Client: Here is the target, a transferase from Bacillota: MRKLIGYVLYNSLCKYLPASTSLSGNFSRSARGFCGKLIIEKCGNNVNIERGAVFSNRIEIGNNSGIGLRAFIQGRTIIGDNVMMGPDCVIYTINHATDMTDIPMNLQGVKKEKIVNIGDDVWIGGRVILLPGVNIGSGAIVAAGSVVTKDVPNYSVVGGNPAKVLKYRDKKGRSDE

And here is the starting minibinder: DSSSPEYRRLMRAMASFMVSIIRKLKAAGIDPDDIEELKEVLKEYIEQFGGSPSEAKEFLALI

A model of the two together, with the target as the first chain:
């Protein structure tokens, strides 16, 4: 029953409370966080769920991490500690089946869910899309507006659609360059 | 601040909303043990958001 009331409170009221930066933002942030603790089985301390976020109850989220304003998290996603997420991010975990060409794709169903993993100390910019099964390495920065189709290395800065490595935060000792 | 008049109004508004949900579930015939679990969630909420024991008692009495 705790998850059920958390879900009801979040989806009927807390999700629509003012953004964390408004005058009533401290209450609104605390209320969304309270609902998050009821809904999310592995939820760290000091988690910030911003206004309008929609997320699966099967996520895990570490300490001092945030779910961005109006974010959409489709399914099982593991989020580490100290993750910043900008507004309007989308995380997909399911693809439709498309291998058959002799029937419409909407009749082929879905593939097995592919978990998305986000490490520690990651900055995900606004309007980023993560595709099913990607792993975001710890210390990475994903530039705003990127579509991440492949794993992102630790401490990399990636951007674009499809996202590509633009640079590393620490250039020292990078032998692959 | 949990003591500000606006914060307290919002806290009490959400508590009232929780009471209304629990009353509807109770009227729908939800298991009494589940209703008690929901009362505990309401009590946890009030305590976490700066409510007094007497405020918690006030809201629980409405169920």
């Amino acid at each position: 029953m705790r998850k059920l009331i958390g879900y009801v409170l979040y989806n009927s009221l807390c999700k629509y409370l003012p953004a964390s930066t408004s005058l009533s933002g401290n209450f609104s942030r605390s209320a969304r966080g309270f609902c998050g603790k009821l809904i999310i089985e592995k939820c760290g301390n000091n988690v910030n769920i911003e206004r309008g976020a929609v997320f699966s109850n099967r996520i895990e989220i570490g300490n001092n991490s945030g779910i961005g304003l109006r974010a959409f998290i489709q399914g099982r996603t593991i989020i580490g500690d100290n993750v910043m997420m900008g507004p309007d991010c989308v995380i997909y975990t399911i693809n439709h089946a498309t291998d058959m060409t002799d029937i419409p794709m909407n009749l082929q169903g879905v593939k097995k869910e592919k978990i998305v993993n986000i490490g520690d100390d990651v900055w995900i910019g606004g309007r980023v899309i993560l595709l099913p099964g990607v792993n975001i390495g710890s210390g990475a920065i994903v530039a705003a507006g990127s579509v991440v189709t492949k794993d992102v290395p630790n401490y990399s800065v990636v951007g674009g659609n499809p996202a590509k490595v633009l640079k590393y935060r620490d250039k020292k000792g990078r032998s692959d360059e | 601040d949990s003591s500000s008049p606006e914060y307290r109004r919002l806290m009490r508004a959400m508590a009232s909303f929780m009471v209304s949900i629990i009353r509807k579930l109770k009227a729908a015939g939800i298991d009494p043990d589940d209703i008690e679990e929901l009362k505990e969630v309401l009590k946890e909420y009030i305590e976490q958001f700066g409510g007094s024991p007497s405020e918690a008692k006030e809201f629980l009495a409405l169920i």

How does it sit?

Consultant: Two binder helices cover a largely hydrophobic, mostly helical patch. On the first, Tyr7 and Leu10 touch target Phe27, Met14 reaches target Leu9, Cys14, Phe27 and Ala31, and Phe17, Met18 and Ile21 line the target's Val8 to Leu13 stretch. On the second, Asp34, Glu37 and Leu38 gather around target Met1, Glu44 pairs with target Arg2, and Val41, Tyr45 and Phe49 meet target Phe34. All structures and binding outcomes here are computed, not measured.

Client: Does the Leu10→Thr + Met11→Tyr variant gain or lose affinity?

Consultant: It is predicted to lose affinity. Leu10 rests against target Phe27, which Met11 only grazes. The shorter, polar threonine may cover that ring poorly, but the variant has no reliable pose, and neither mutation can be blamed alone.

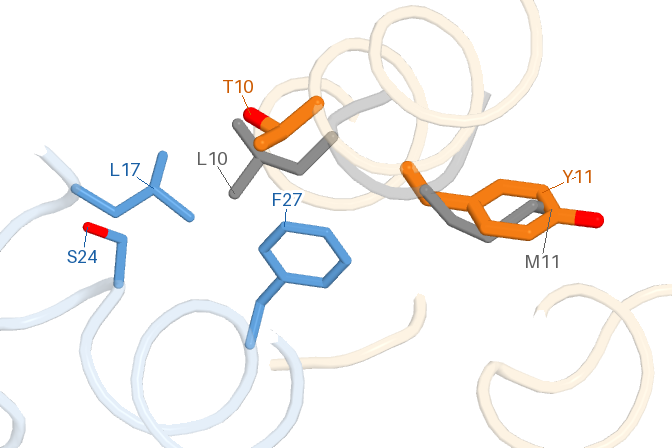
Leu10→Thr + Met11→Tyr near target Leu17, Ser24 and Phe27, with old side chains gray, new ones orange and target residues blue. In every panel, a dashed line is a polar contact in that particular model; the description keeps to bonds found in a majority of the models.

Client: Characterise the effect of Leu38→Asn on binding.

Consultant: Strongly unfavourable, by prediction. Binder Leu38 lies against target Met1 and Ile5. The variant cannot be placed with confidence, but an amide between these greasy side chains would probably shed water without finding hydrogen-bond partners.

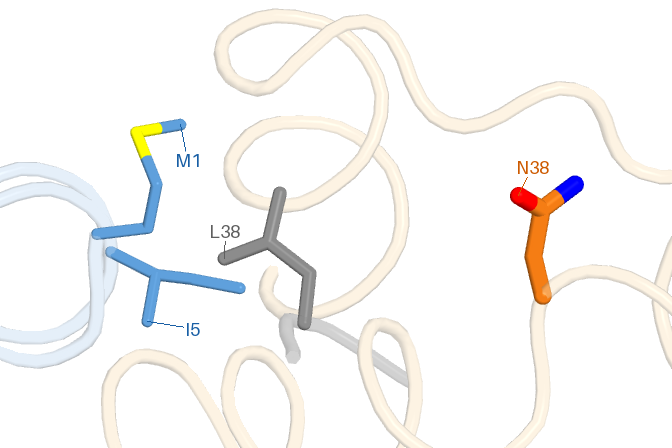
Leu38→Asn, laid onto the earlier design's pose, beside target Met1 and Ile5.

Client: What happens to affinity when Glu44→Phe is introduced?

Consultant: Predicted affinity falls. Glu44 forms a salt bridge with target Arg2, which a neutral ring cannot replace. That is a plausible cause, though the new pose is uncertain.

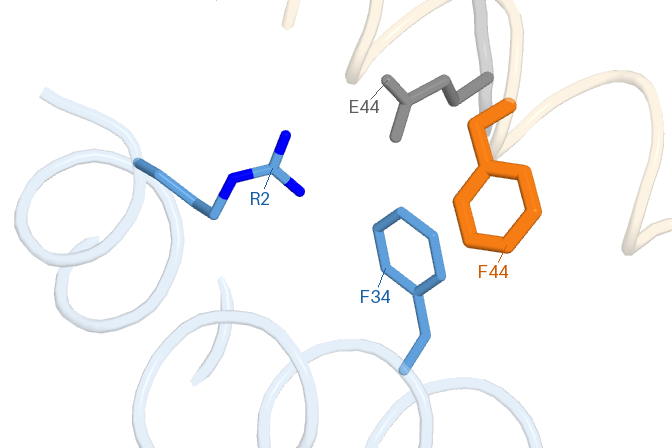
Glu44→Phe beside target Arg2 and Phe34.

Client: After Glu37→Arg, does the binder hold on more or less avidly?

Consultant: Far less avidly, the prediction suggests. Glu37 hydrogen-bonds to the backbone of target Met1 and lies against target Arg2. No dependable pose emerges, but arginine would bring positive charge to an already positive end of the target.

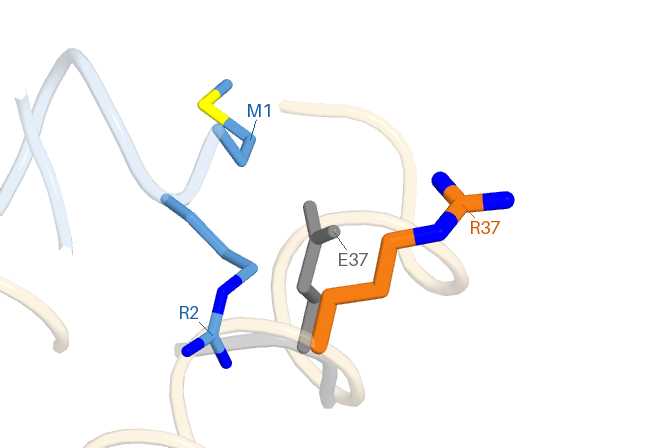
Glu37→Arg beside target Met1 and Arg2.

Client: Tell me whether Glu37→Asp + Glu44→Met gains or loses affinity.

Consultant: It loses computed affinity. Aspartate keeps the charge but may fall short of target Met1, while methionine cannot form the salt bridge to target Arg2. The pose is unresolved, and either or both could matter.

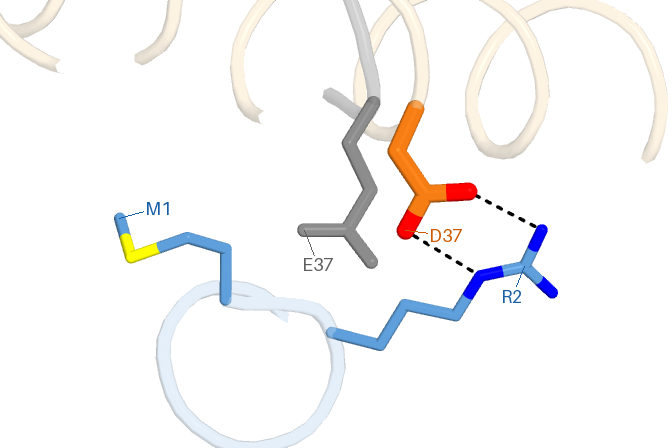
Glu37→Asp, one of the two mutations, beside target Met1 and Arg2.

Client: How would you characterise Ile21→Ala + Glu44→Gln?

Consultant: Unfavourable: modelled binding suffers. Alanine trims the side chain covering target Val8, and glutamine keeps glutamate's shape but removes the charge facing target Arg2. Both are possible costs, with no trustworthy pose to show what remains.

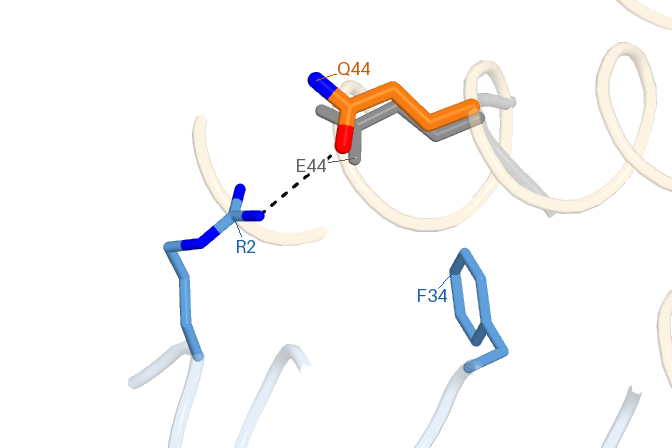
Glu44→Gln, one of the two mutations, beside target Arg2 and Phe34.

Client: What does Tyr45→Phe do to affinity?

Consultant: Predicted affinity rises. Tyrosine touches target Phe34, whereas phenylalanine touches both target Phe34 and Phe27. Dropping the hydroxyl probably suits these nonpolar surroundings. This variant becomes the reference.

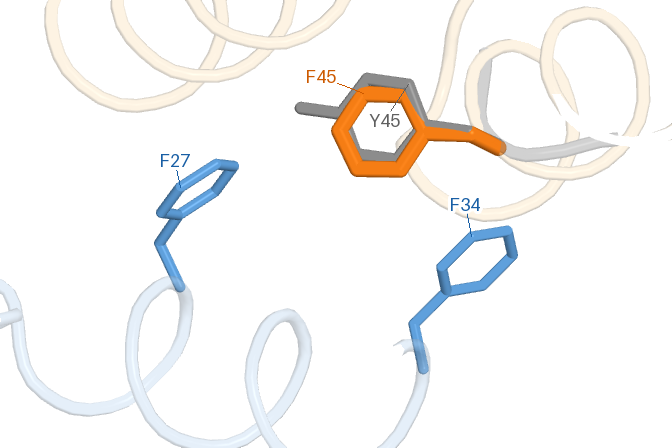
Tyr45→Phe beside target Phe27 and Phe34.

Client: With Leu38→Ala added, is binding more or less avid?

Consultant: More avid, in the model. Alanine still contacts target Met1 and Ile5, and binder Leu25 and Glu37 gain packing against that methionine. A small nonpolar side chain may let its neighbours close in, without the polarity asparagine brings. The reference now carries Phe45 and Ala38.

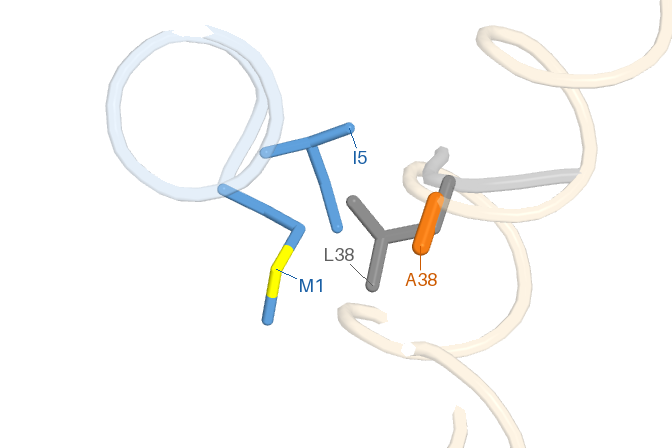
Leu38→Ala beside target Met1 and Ile5.

Client: Does Leu10→Gln gain or lose affinity?

Consultant: Neither; predicted affinity is about the same. Glutamine leans on target Phe27 as leucine does, perhaps through its methylene groups, so this position seems to tolerate some polarity. The reference keeps Leu10.

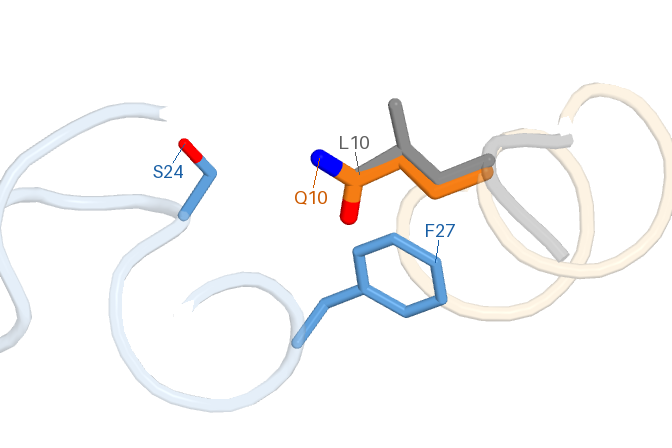
Leu10→Gln near target Ser24 and Phe27.

Client: Characterise the effect of Phe45→Tyr.

Consultant: Very unfavourable: computed binding drops sharply. Both rings contact target Phe34 in this comparison, so the contacts do not explain the size of the loss. It does agree with the earlier preference for phenylalanine, suggesting the hydroxyl is costly here.

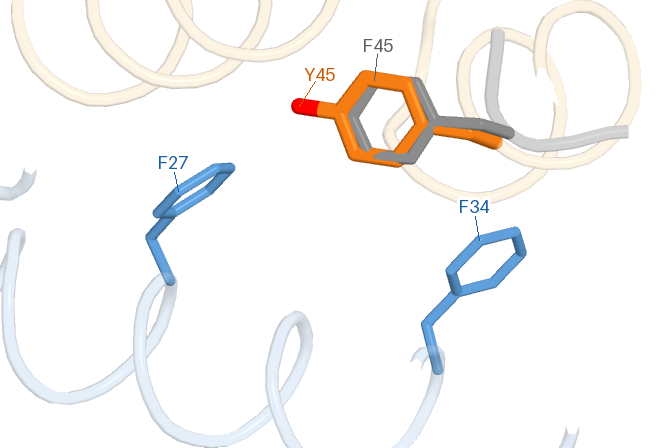
Phe45→Tyr beside target Phe27 and Phe34.

Client: What happens with Glu37→Leu + Ala38→Trp?

Consultant: Affinity is expected to fall. Leu37 keeps target Met1 but loses Arg2. Trp38 leaves target Met1 and spreads over Ile5, Val8 and Leu9. Meanwhile, binder Met14, Phe17 and Ile21 lose contact with target Ala31, Leu9 and Val8, respectively. The bulky ring may crowd out the first helix, though its effect cannot be separated from losing the glutamate.

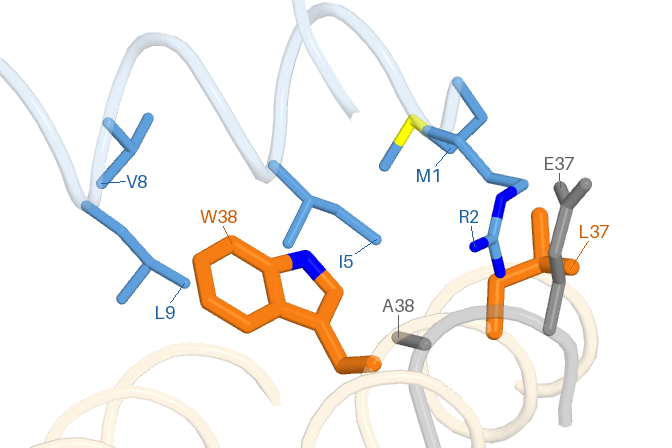
Glu37→Leu + Ala38→Trp among target Met1, Arg2, Ile5, Val8 and Leu9.

Client: After Leu25→Glu, does it bind more or less avidly?

Consultant: Less avidly, by prediction. Glutamate keeps target Met1 and adds Leu4. Binder Ile30 also reaches target Met1, while binder Gln48 loses target Phe34. The added contacts bring no net benefit, possibly because a charge sits poorly against hydrophobic side chains.

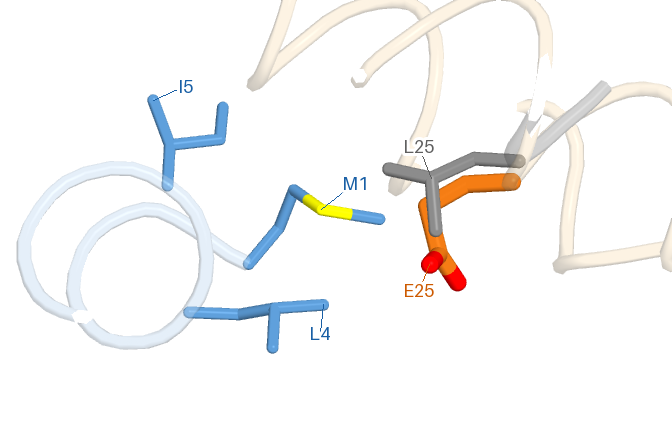
Leu25→Glu near target Met1, Leu4 and Ile5.

Client: Does Glu44→Met alone gain or lose affinity?

Consultant: It loses predicted affinity. Methionine preserves the reference's contact with target Phe34 but gives up the salt bridge to target Arg2. Every variant that removes this glutamate fares worse, which points to the charge mattering.

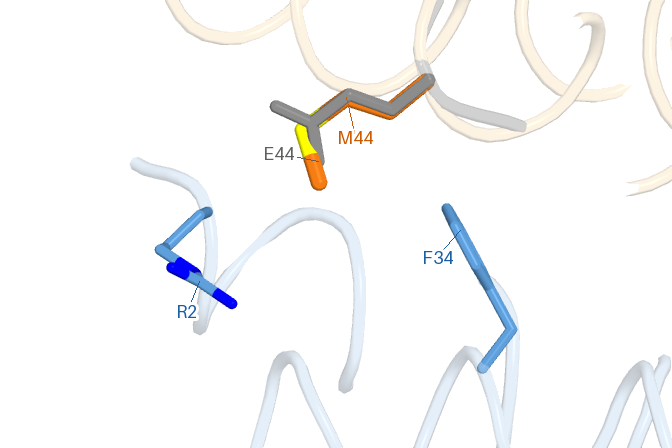
Glu44→Met beside target Arg2 and Phe34.

Client: What is the effect of Glu37→Phe + Gln48→Tyr?

Consultant: Highly unfavourable for modelled binding. In the reference, Glu37 touches target Met1 and Arg2, and Gln48 touches target Phe34. The variant has no credible pose. Losing the acid would fit the Glu37→Arg result, but the tyrosine may contribute too.

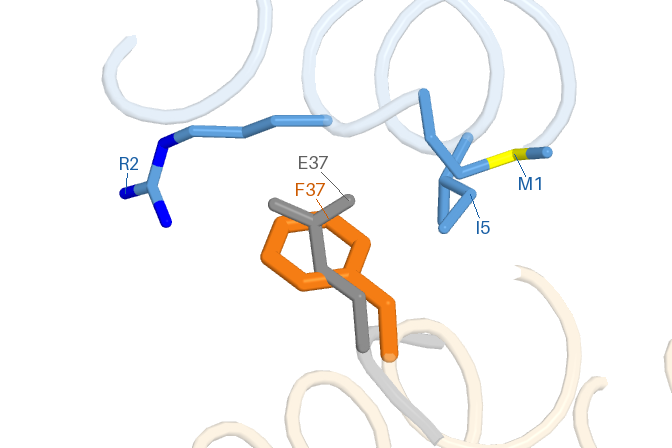
Glu37→Phe, one of the two mutations, near target Met1, Arg2 and Ile5.

Client: What happens to affinity with Phe17→Tyr + Asp34→Glu?

Consultant: Computed affinity rises. Tyr17 retains target Leu9 and Leu13, and turns a simple contact with target Ser12 into a hydrogen bond. Glu34 touches target Met1, as aspartate does. The new bond is an appealing explanation, but neither mutation is tested alone. Both join the reference.

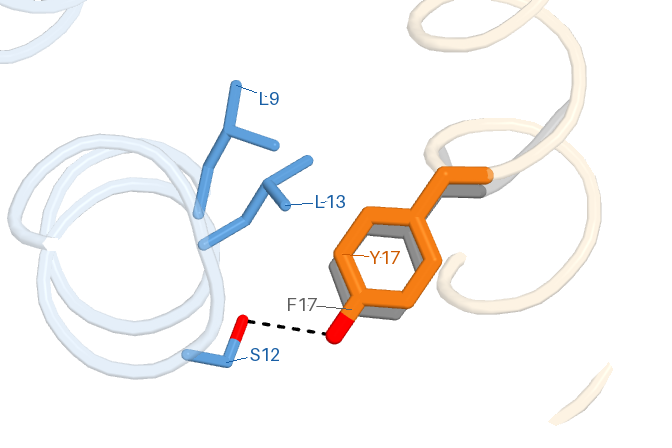
Phe17→Tyr, one of the two mutations, beside target Leu9, Ser12 and Leu13.

Client: After Leu25→Phe, is binding more or less avid?

Consultant: Apparently neither; predicted binding barely changes. The ring keeps target Met1 and extends to Leu4 and Ile5. Unlike glutamate, it preserves the nonpolar character, but the contacts do not show why its wider reach earns nothing. Leu25 stays.

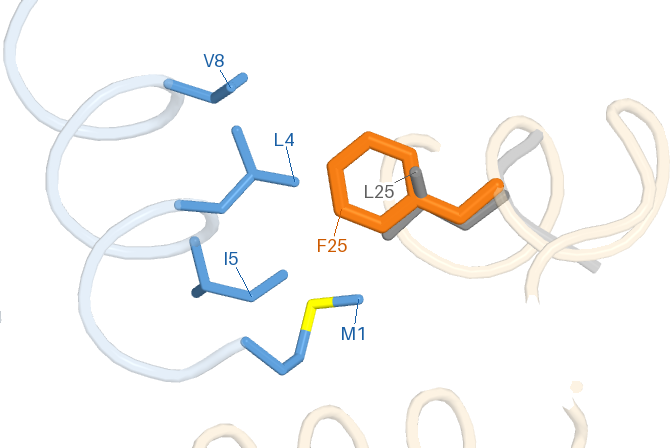
Leu25→Phe near target Met1, Leu4, Ile5 and Val8.

Client: Which design comes out best overall?

Consultant: The one carrying Phe17→Tyr + Asp34→Glu + Leu38→Ala + Tyr45→Phe. It is predicted to bind far better than the starting design, with a confidently modelled interface. Its sequence is: DSSSPEYRRLMRAMASYMVSIIRKLKAAGIDPDEIEEAKEVLKEFIEQFGGSPSEAKEFLALI

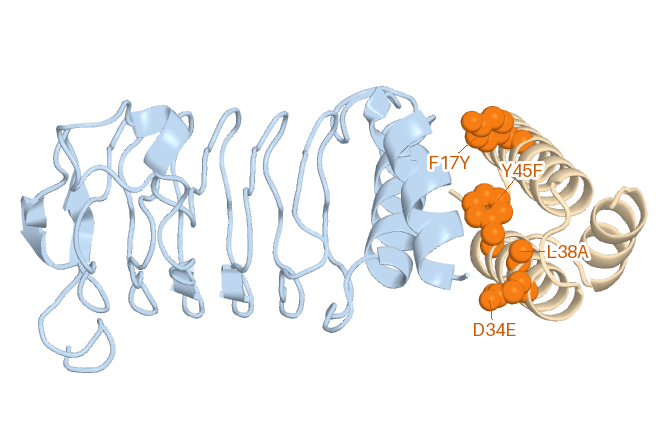
The final complex, with the target pale blue, the binder pale orange and side chains that differ from the start as orange spheres.

Client: So what does this target want from a binder?

Consultant: The predictions favour a broad hydrophobic face with a few well-placed polar groups. Binder Met14, Met18, Ile21, Val41 and Phe49 supply much of the packing, although none is tested alone. Position 45 does best as phenylalanine, against target Phe27 and Phe34. Position 38 favours small, nonpolar alanine beside target Met1 and Ile5. Position 25 accepts leucine or phenylalanine, and position 10 leucine or glutamine.

For polar contacts, the predictions favour keeping Glu37 by the backbone of target Met1 and Glu44 paired with target Arg2. They also favour Tyr17, bonded to target Ser12, in combination with Glu34.

They argue against a positive charge at binder position 37, a neutral residue at 44, asparagine at 38, glutamate at 25, tyrosine at 45 and, less certainly, a bulky ring at 38. The recurring pattern is that polar groups seem to earn their place where the target offers them a partner.